The target is a bacterial TfoX N-terminal domain-containing protein.

Target sequence: MFGGVGLYRGDLFFAIVARDVLYLKVDDETRGSFERIGSRPFRPYPDRPGSMQYYDVPLAVLEDADDLLRRARGAVAAAQRGGEKKSTRRRR

Starting minibinder sequence: QRVSLRASDANAAGVVLHLELVPFNDAPLRPRRRESFTVRVRSGKAARVTVTPLGEGRYRFTARAASPDVTADELLDALLLVAFAFLRRFLRR

A model of the two together, with the target as the first chain:
Amino acid sequence: MFGGVGLYRGDLFFAIVARDVLYLKVDDETRGSFERIGSRPFRPYPDRPGSMQYYDVPLAVLEDADDLLRRARGAVAAAQRGGEKKSTRRRR
Amino acid sequence: QRVSLRASDANAAGVVLHLELVPFNDAPLRPRRRESFTVRVRSGKAARVTVTPLGEGRYRFTARAASPDVTADELLDALLLVAFAFLRRFLRR
């Protein structure tokens, strides 16, 4: 477990706050909108390759309540889609 | 440790949604008092959001409808608004 704070809705882990930065869960449907604003993925172990599908939220978004809320809802939805896919694939 | 309650129906009157903030490592959150907020949602309806300290830097955000037609999605919006307002103190230092 990496240091910081996790946000959950039920079993859905959808946000991380670490080192004063908010990260939101993304998936293939939402990642592009974060990449377009220059957001970078969370790296829980900076000295190892690999990252989590959580992208940082810049100050401009944090100060725009409508955009932040939209992106946060997207994070919950991305977490939901990921849980549904894992459940289906784990049966195989 | 985490408490969850899922909205199960489209008409969420009486439905409680929870959002849990869980520290790991060095999270300097204040765990000392319960707060409640009335939040207007998209439709002009109201949700009541309560922030409950659970100890050890953990917090539960609970949204309840304050009118019968508040949807589960509107409760999530209210939860997110309050949770991020709470976290802004933490993020902005």

All structures and effects here are computed rather than measured, with each outcome drawn from a comparison of predicted interfaces.

What happens when the binder takes the swaps Arg2 to Gln, Leu81 to Trp and Phe90 to Tyr? Predicted affinity decreases, so the starting design remains the current lead. On the binder's helix, Leu81 rests against the target's Leu69, whereas the bulkier Trp meets Ala65 instead, perhaps a poorer fit. Tyr90 gains contact with the target's Val5, and loop position 2 stays clear.

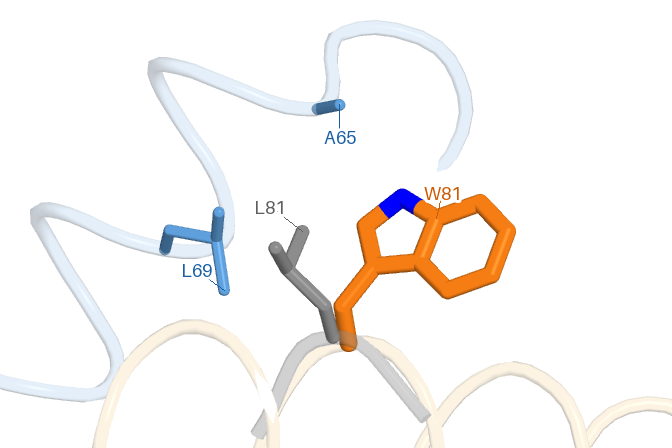
Leu81 to Trp near the target's Ala65 and Leu69, with the old side chain gray, the new one orange and target residues blue. These views use one predicted model apiece and draw its polar contacts as dashes; only those that persist from model to model count as bonds in the text.

How do Leu21 to His and Leu76 to Trp fare? The variant scores below the current lead. Leu21, on the binder's first strand, lies against the target's Val5 and Leu7, a greasy patch that the more polar His leaves. In the helix, Trp76 keeps the target's Arg9 but trades Val76 for Phe14. The binder shifts, breaking the backbone hydrogen bond from its Glu20 to the target's Tyr8.

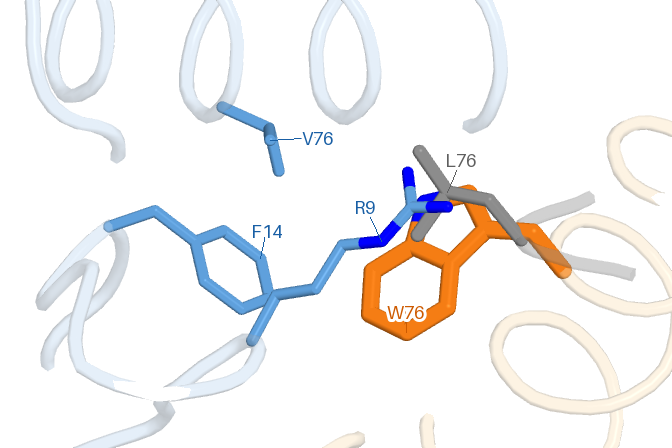
Leu76 to Trp with the target's Arg9, Phe14 and Val76.

What about Leu17 to Asp with Phe24 to Thr? Predicted affinity is essentially unchanged, and neither swap is kept. Asp17 turns a glancing contact with the target's Arg9 into a salt bridge. Thr24 loses the ring's packing on the target's Val5 and Ile16, but reaches Phe2, preserves the backbone bond to Gly4 and adds a hydrogen bond there. Polar gains may offset lost packing.

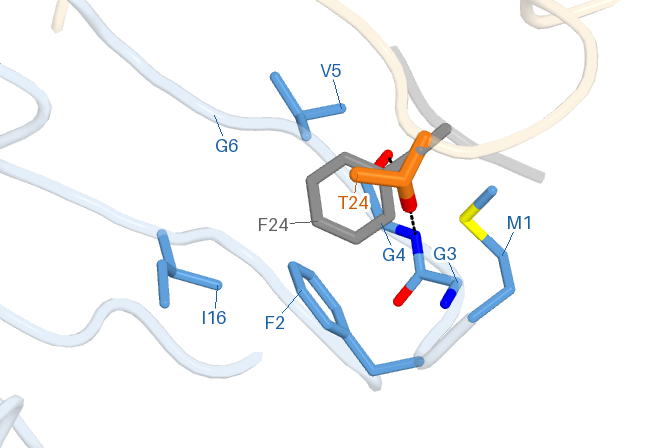
Phe24 to Thr beside the target's Met1 through Gly6 and Ile16.

What follows from Pro28 to Ala and Arg42 to Lys? The modelled interaction gets stronger, and this variant becomes the current lead. On the binder's second strand, Arg42 has no lasting partner, while Lys forms a salt bridge with the target's Asp66. That pairing may help, though Ala28, in a loop off the interface, could also contribute.

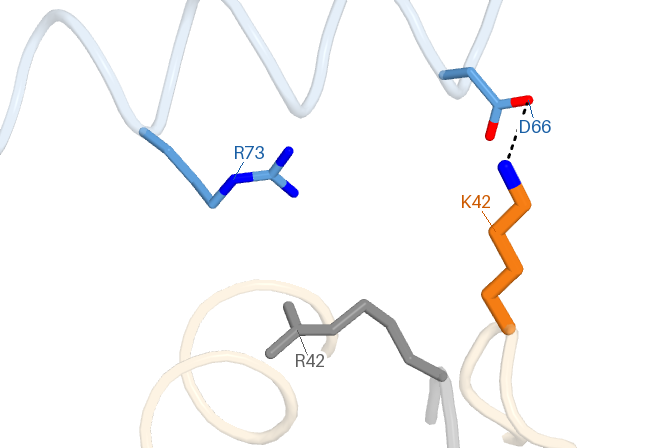
Arg42 to Lys with the target's Asp66 and Arg73.

How does the complex respond to Phe24 to Asp and Phe90 to His? The pair is predicted to destabilize it greatly, and no reliable binding arrangement emerges. Phe24 ordinarily covers the target's Gly3, Gly4, Val5 and Ile16, while Phe90 only brushes Val17 and Asp20. A carboxylate on the nonpolar patch is the likelier problem.

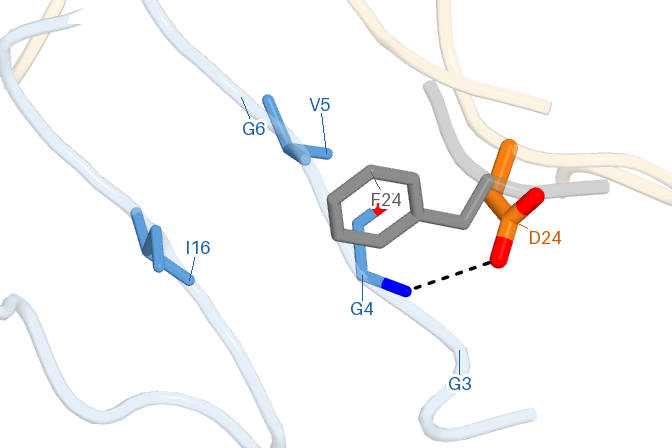
Phe24 to Asp near the target's Gly3 through Gly6 and Ile16.

And Leu80 to Lys with Phe84 to Tyr, both in the helix? Predicted affinity decreases sharply, again without a dependable placement for the binder. Leu80 normally sits against the target's Phe14, Leu69 and Ala72, and Phe84 against Leu22, Leu68 and Ala72. Burying a charge and a hydroxyl in this hydrophobic surface is probably costly.

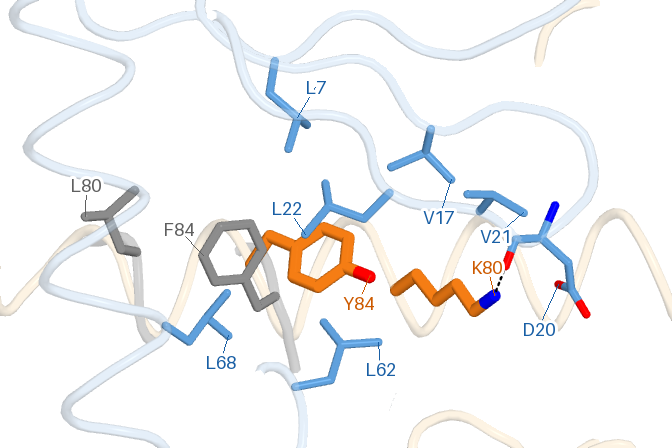
Phe84 to Tyr and Leu80 to Lys, with target residues including Leu7, Leu22 and Leu68.

What do Ser8 to Asp, Leu21 to Ala and Leu79 to Ala do? Together they are computed to be favorable, and all pass into the current lead. Ala21 only grazes the target's Val5 and Leu7, where Leu packed, but the binder's Phe84 now reaches Leu7. A small nonpolar residue may let the helix settle better. Positions 8 and 79 stay off the target, though indirect effects are possible.

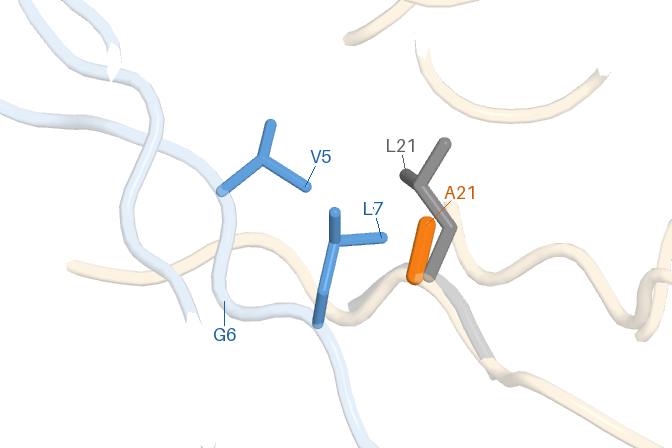
Leu21 to Ala beside the target's Val5, Gly6 and Leu7.

Where do Pro23 to Asp and Leu81 to Val leave the design? It scores below the current lead. Val81 still touches the target's Leu69, but Asp23 meets Gly3, where Pro skimmed Gly4 and Val5. The binder's strand slips out of register, with its His18 replacing Glu20 opposite the target's Tyr8. Proline may help fix the alignment.

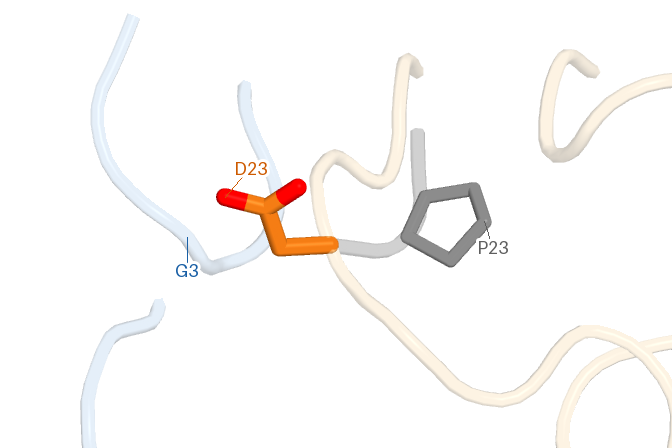
Pro23 to Asp near the target's Gly3, with the old binder overlaid on the new pose.

What is the effect of Phe24 to Ile and Lys42 to Arg? The modelled interaction gets weaker. Ile24 keeps the backbone bond to the target's Gly4 and packs on Gly4 and Val5, but misses Met1, Gly3 and Ile16, plausibly for lack of a broad ring. Arg42 also gives up a faint contact with the target's Asp66.

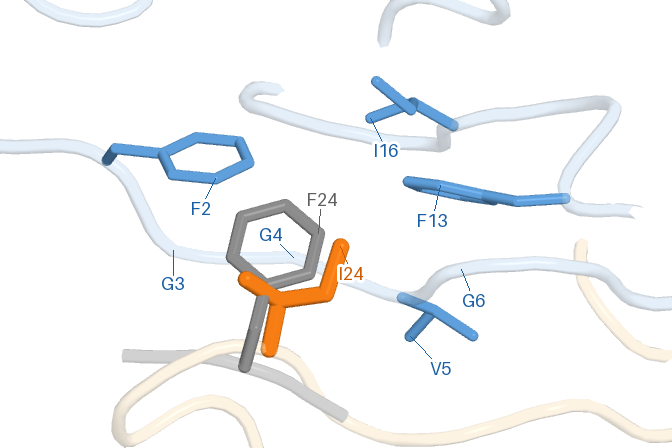
Phe24 to Ile among target residues including Gly4, Val5 and Ile16.

How about Leu17 to Ile and Phe24 to Pro? This combination is computed to be highly unfavorable. Proline has no backbone NH for strand pairing, and position 24 loses both its bond to the target's Gly4 and its packing. The strand slides by two residues, taking Ile17 from the edge of the target's Arg9 onto Phe14.

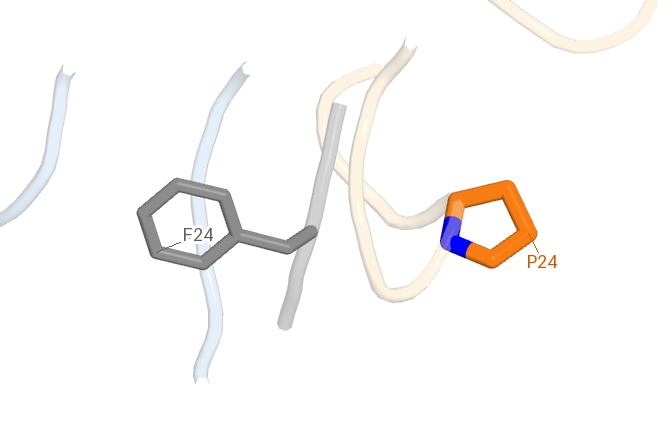
Phe24 to Pro, with the old binder overlaid on the new pose and no target residue near enough to draw.

What comes of Glu20 to Ile and Phe24 to Tyr? Predicted affinity decreases steeply. Ile20 bonds to the backbone of the target's Gly6 instead of Tyr8, and packs against the Tyr8 ring. Tyr24 holds none of Phe's contacts. Either its hydroxyl or the new packing at position 20 could encourage the slip.

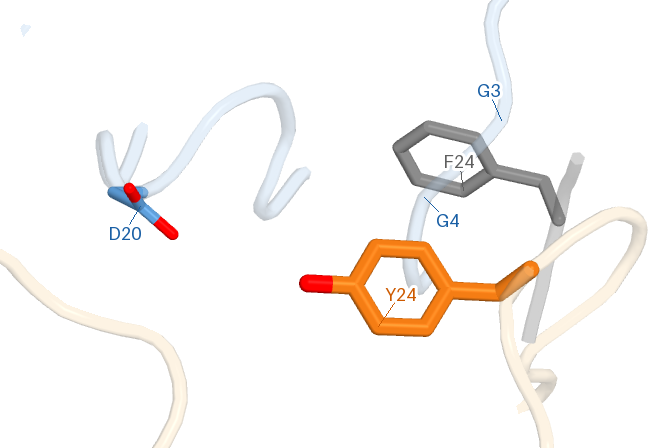
Phe24 to Tyr near the target's Gly3, Gly4 and Asp20, with the old binder overlaid on the new pose.

What if the swaps are Glu20 to Lys and Leu87 to Val? The variant scores far below the current lead. Lys20 likewise moves its backbone bond from the target's Tyr8 to Gly6, and the shorter Val87 exchanges the target's Val5 and Leu7 for Val17. The strand slips even with Phe24 present, suggesting that Glu20 or Leu87 also helps hold it.

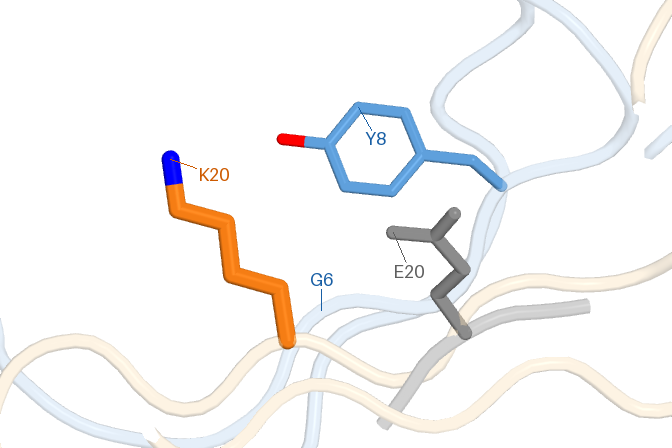
Glu20 to Lys with the target's Gly6 and Tyr8, the old binder overlaid on the new pose.

How do Phe24 to Gln, Asn25 to Phe and Arg92 to His play out? They are predicted to destabilize the complex. Polar Gln24 leaves the target, while Phe25 lands on the target's Val5, where Asn touched Met1. His92 turns a slight contact with the target's Asp20 into a backbone bond. These gains apparently cannot repay the lost Phe24 packing and another slip in register.

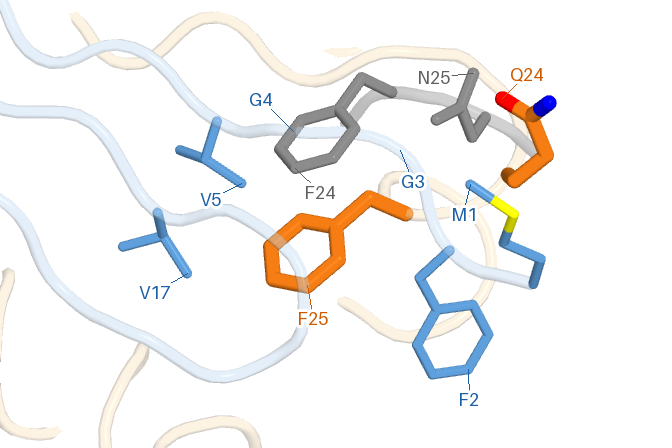
Phe24 to Gln and Asn25 to Phe near the target's Met1 through Val5 and Val17, with the old binder overlaid on the new pose.

What results from Glu20 to Ala, Phe24 to Met and Lys42 to Arg? The modelled interaction gets much weaker. The strand slides further, pairing Ala20 with the target's Gly4 instead of Tyr8. Met24 and Arg42 find no stable partner, so a hydrophobic residue at 24 does not by itself secure the alignment.

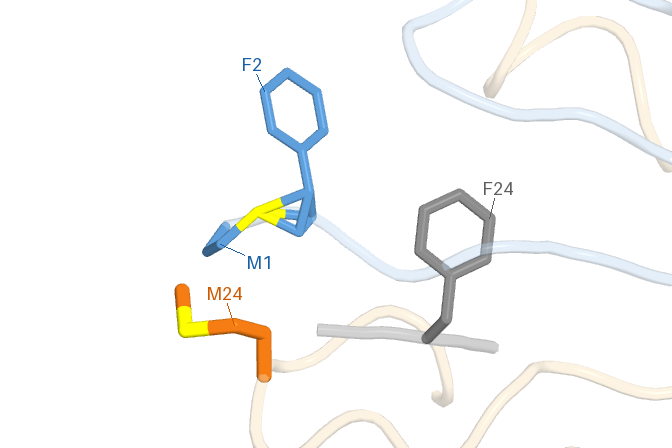
Phe24 to Met near the target's Met1 and Phe2, with the old binder overlaid on the new pose.

What about two loop swaps, Asn25 to Asp and Arg33 to Glu? Predicted affinity decreases. Asn25 rests on the target's Met1, whereas Asp merely brushes Gly3, and position 33 is out of contact either way. A charge may suit Met1 poorly, but the contacts explain little.

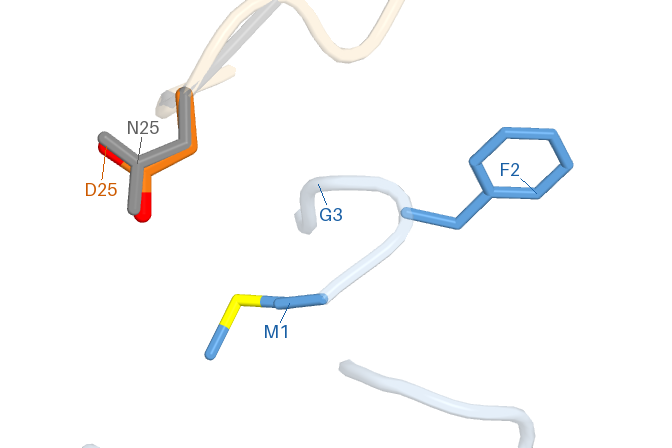
Asn25 to Asp beside the target's Met1, Phe2 and Gly3.

How does the helix take Asp73 to Arg and Phe90 to Leu? The pair is predicted to stabilize the complex and joins the current lead. The contacts offer no simple reason: the binder's Arg73, unlike Asp, packs against the target's like-charged Arg73, and Leu90 drops Phe's contacts with the target's Val5, Val17, Asp20 and Val21. The benefit may come from repacking, as the binder's Phe61 and Ala83 reach the target's Leu7, and its Phe24 reaches the target's Phe42.

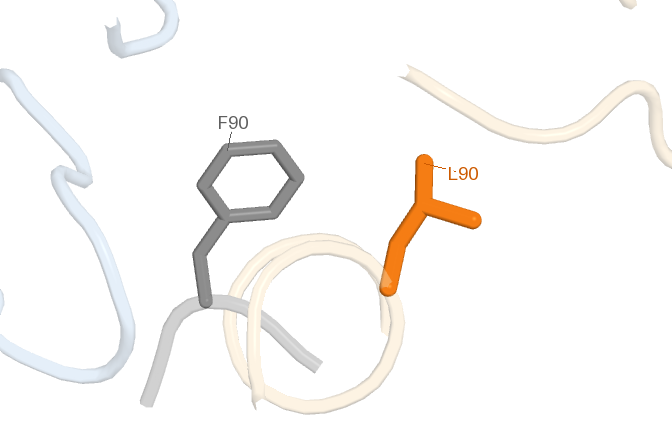
Phe90 to Leu, with the old binder overlaid on the new pose and no target residue within drawing range.

What happens with His18 to Thr and Phe24 to Pro? Predicted affinity decreases greatly. Pro24 again forfeits the backbone bond to the target's Gly4 and all the ring's packing. Where His only skirted the target's Tyr8 and Arg9, Thr18 takes over the Tyr8 backbone bond. Both Pro24 variants slip alike, pointing to proline as a cause.

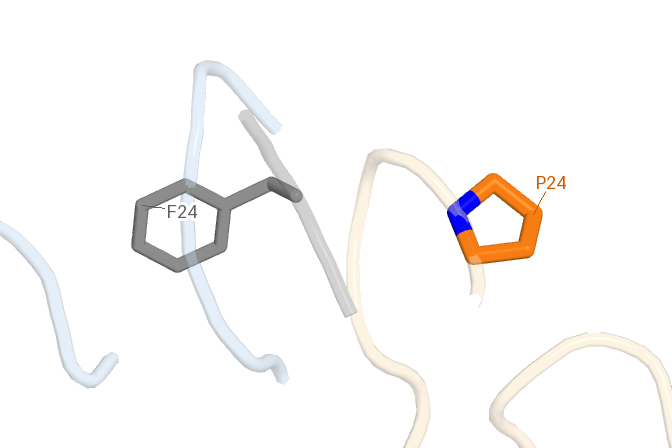
Phe24 to Pro, the old binder overlaid on the new pose, with no target residue close enough to show.

What do Leu19 to Glu, Leu29 to Tyr and Arg88 to Ala bring? They are computed to be very unfavorable, and the binder docks differently. Leu19's packing on the target's Arg9 and Phe14 disappears, as do Leu29's contact with Val5 and Arg88's hydrogen bond to the Asp20 backbone. Glu19 forms no salt bridge with the target's Arg9, hinting that this spot prefers nonpolar packing.

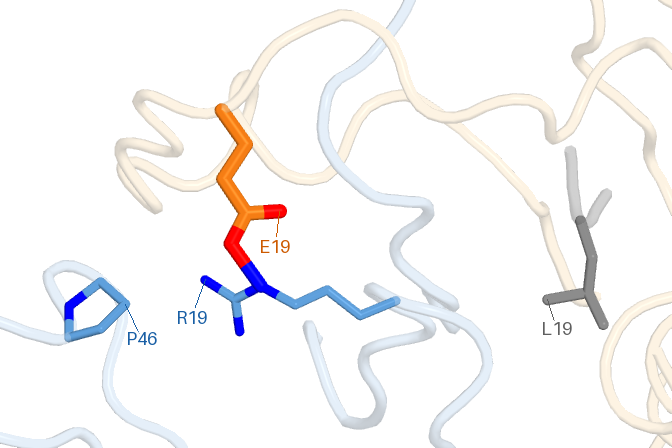
Leu19 to Glu near the target's Arg19 and Pro46, with the old binder overlaid on the new pose.

How do Val22 to Ala, Phe24 to Tyr and Leu81 to Lys fare? The variant scores well below the current lead, by a wide margin. Ala22 abandons Val's packing on the target's Tyr8 and pairs with Gly4 instead of Gly6. Tyr24 is again displaced, although Lys81 still touches the target's Leu69. The slipped strand probably accounts for much of the loss.

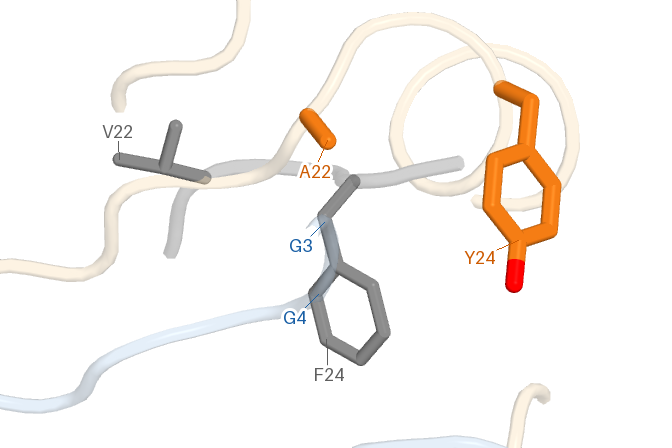
Phe24 to Tyr and Val22 to Ala near the target's Gly3 and Gly4, with the old binder overlaid on the new pose.

Which design comes out best? It is the one carrying Ser8 to Asp, Leu21 to Ala, Pro28 to Ala, Arg42 to Lys, Asp73 to Arg, Leu79 to Ala and Phe90 to Leu. It scores far above the start, with a confidently predicted interface.

Final sequence: QRVSLRADDANAAGVVLHLEAVPFNDAALRPRRRESFTVRVKSGKAARVTVTPLGEGRYRFTARAASPDVTARELLDAALLVAFAFLRRLLRR

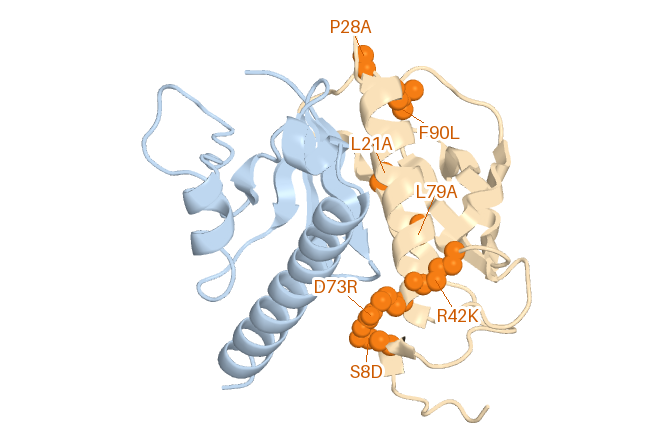
The final complex, with the target pale blue, the binder pale orange and side chains that differ from the start as orange spheres.

So what does this target want from a binder? The predictions favor a strand held in one register, with binder Glu20, Val22 and Phe24 bonded to the backbone of the target's Tyr8, Gly6 and Gly4. Leu19 supplies nonpolar packing on the target's Arg9 and Phe14, and the Phe24 ring covers Val5, Ile16 and Phe42. Thr24 is the only replacement to break even, and does so alongside Asp17.

They also favor a hydrophobic helix face, with binder Leu80, Leu81, Phe84, Leu87 and Leu91 spread over the target's Val5, Leu7, Phe14, Val17, Leu22, Leu68, Leu69 and Ala72. A small residue at binder position 21 appears to suit this packing. At the edges, binder Asp77 and Arg92 form salt bridges with the target's Arg73 and Asp20.

Because the swaps come in groups, individual blame is uncertain. Still, the predictions argue against Pro, Asp or Tyr at binder position 24, added charge or polarity at 19, 80 and 84, and replacing Glu20, since every variant that shifts the strand scores lower.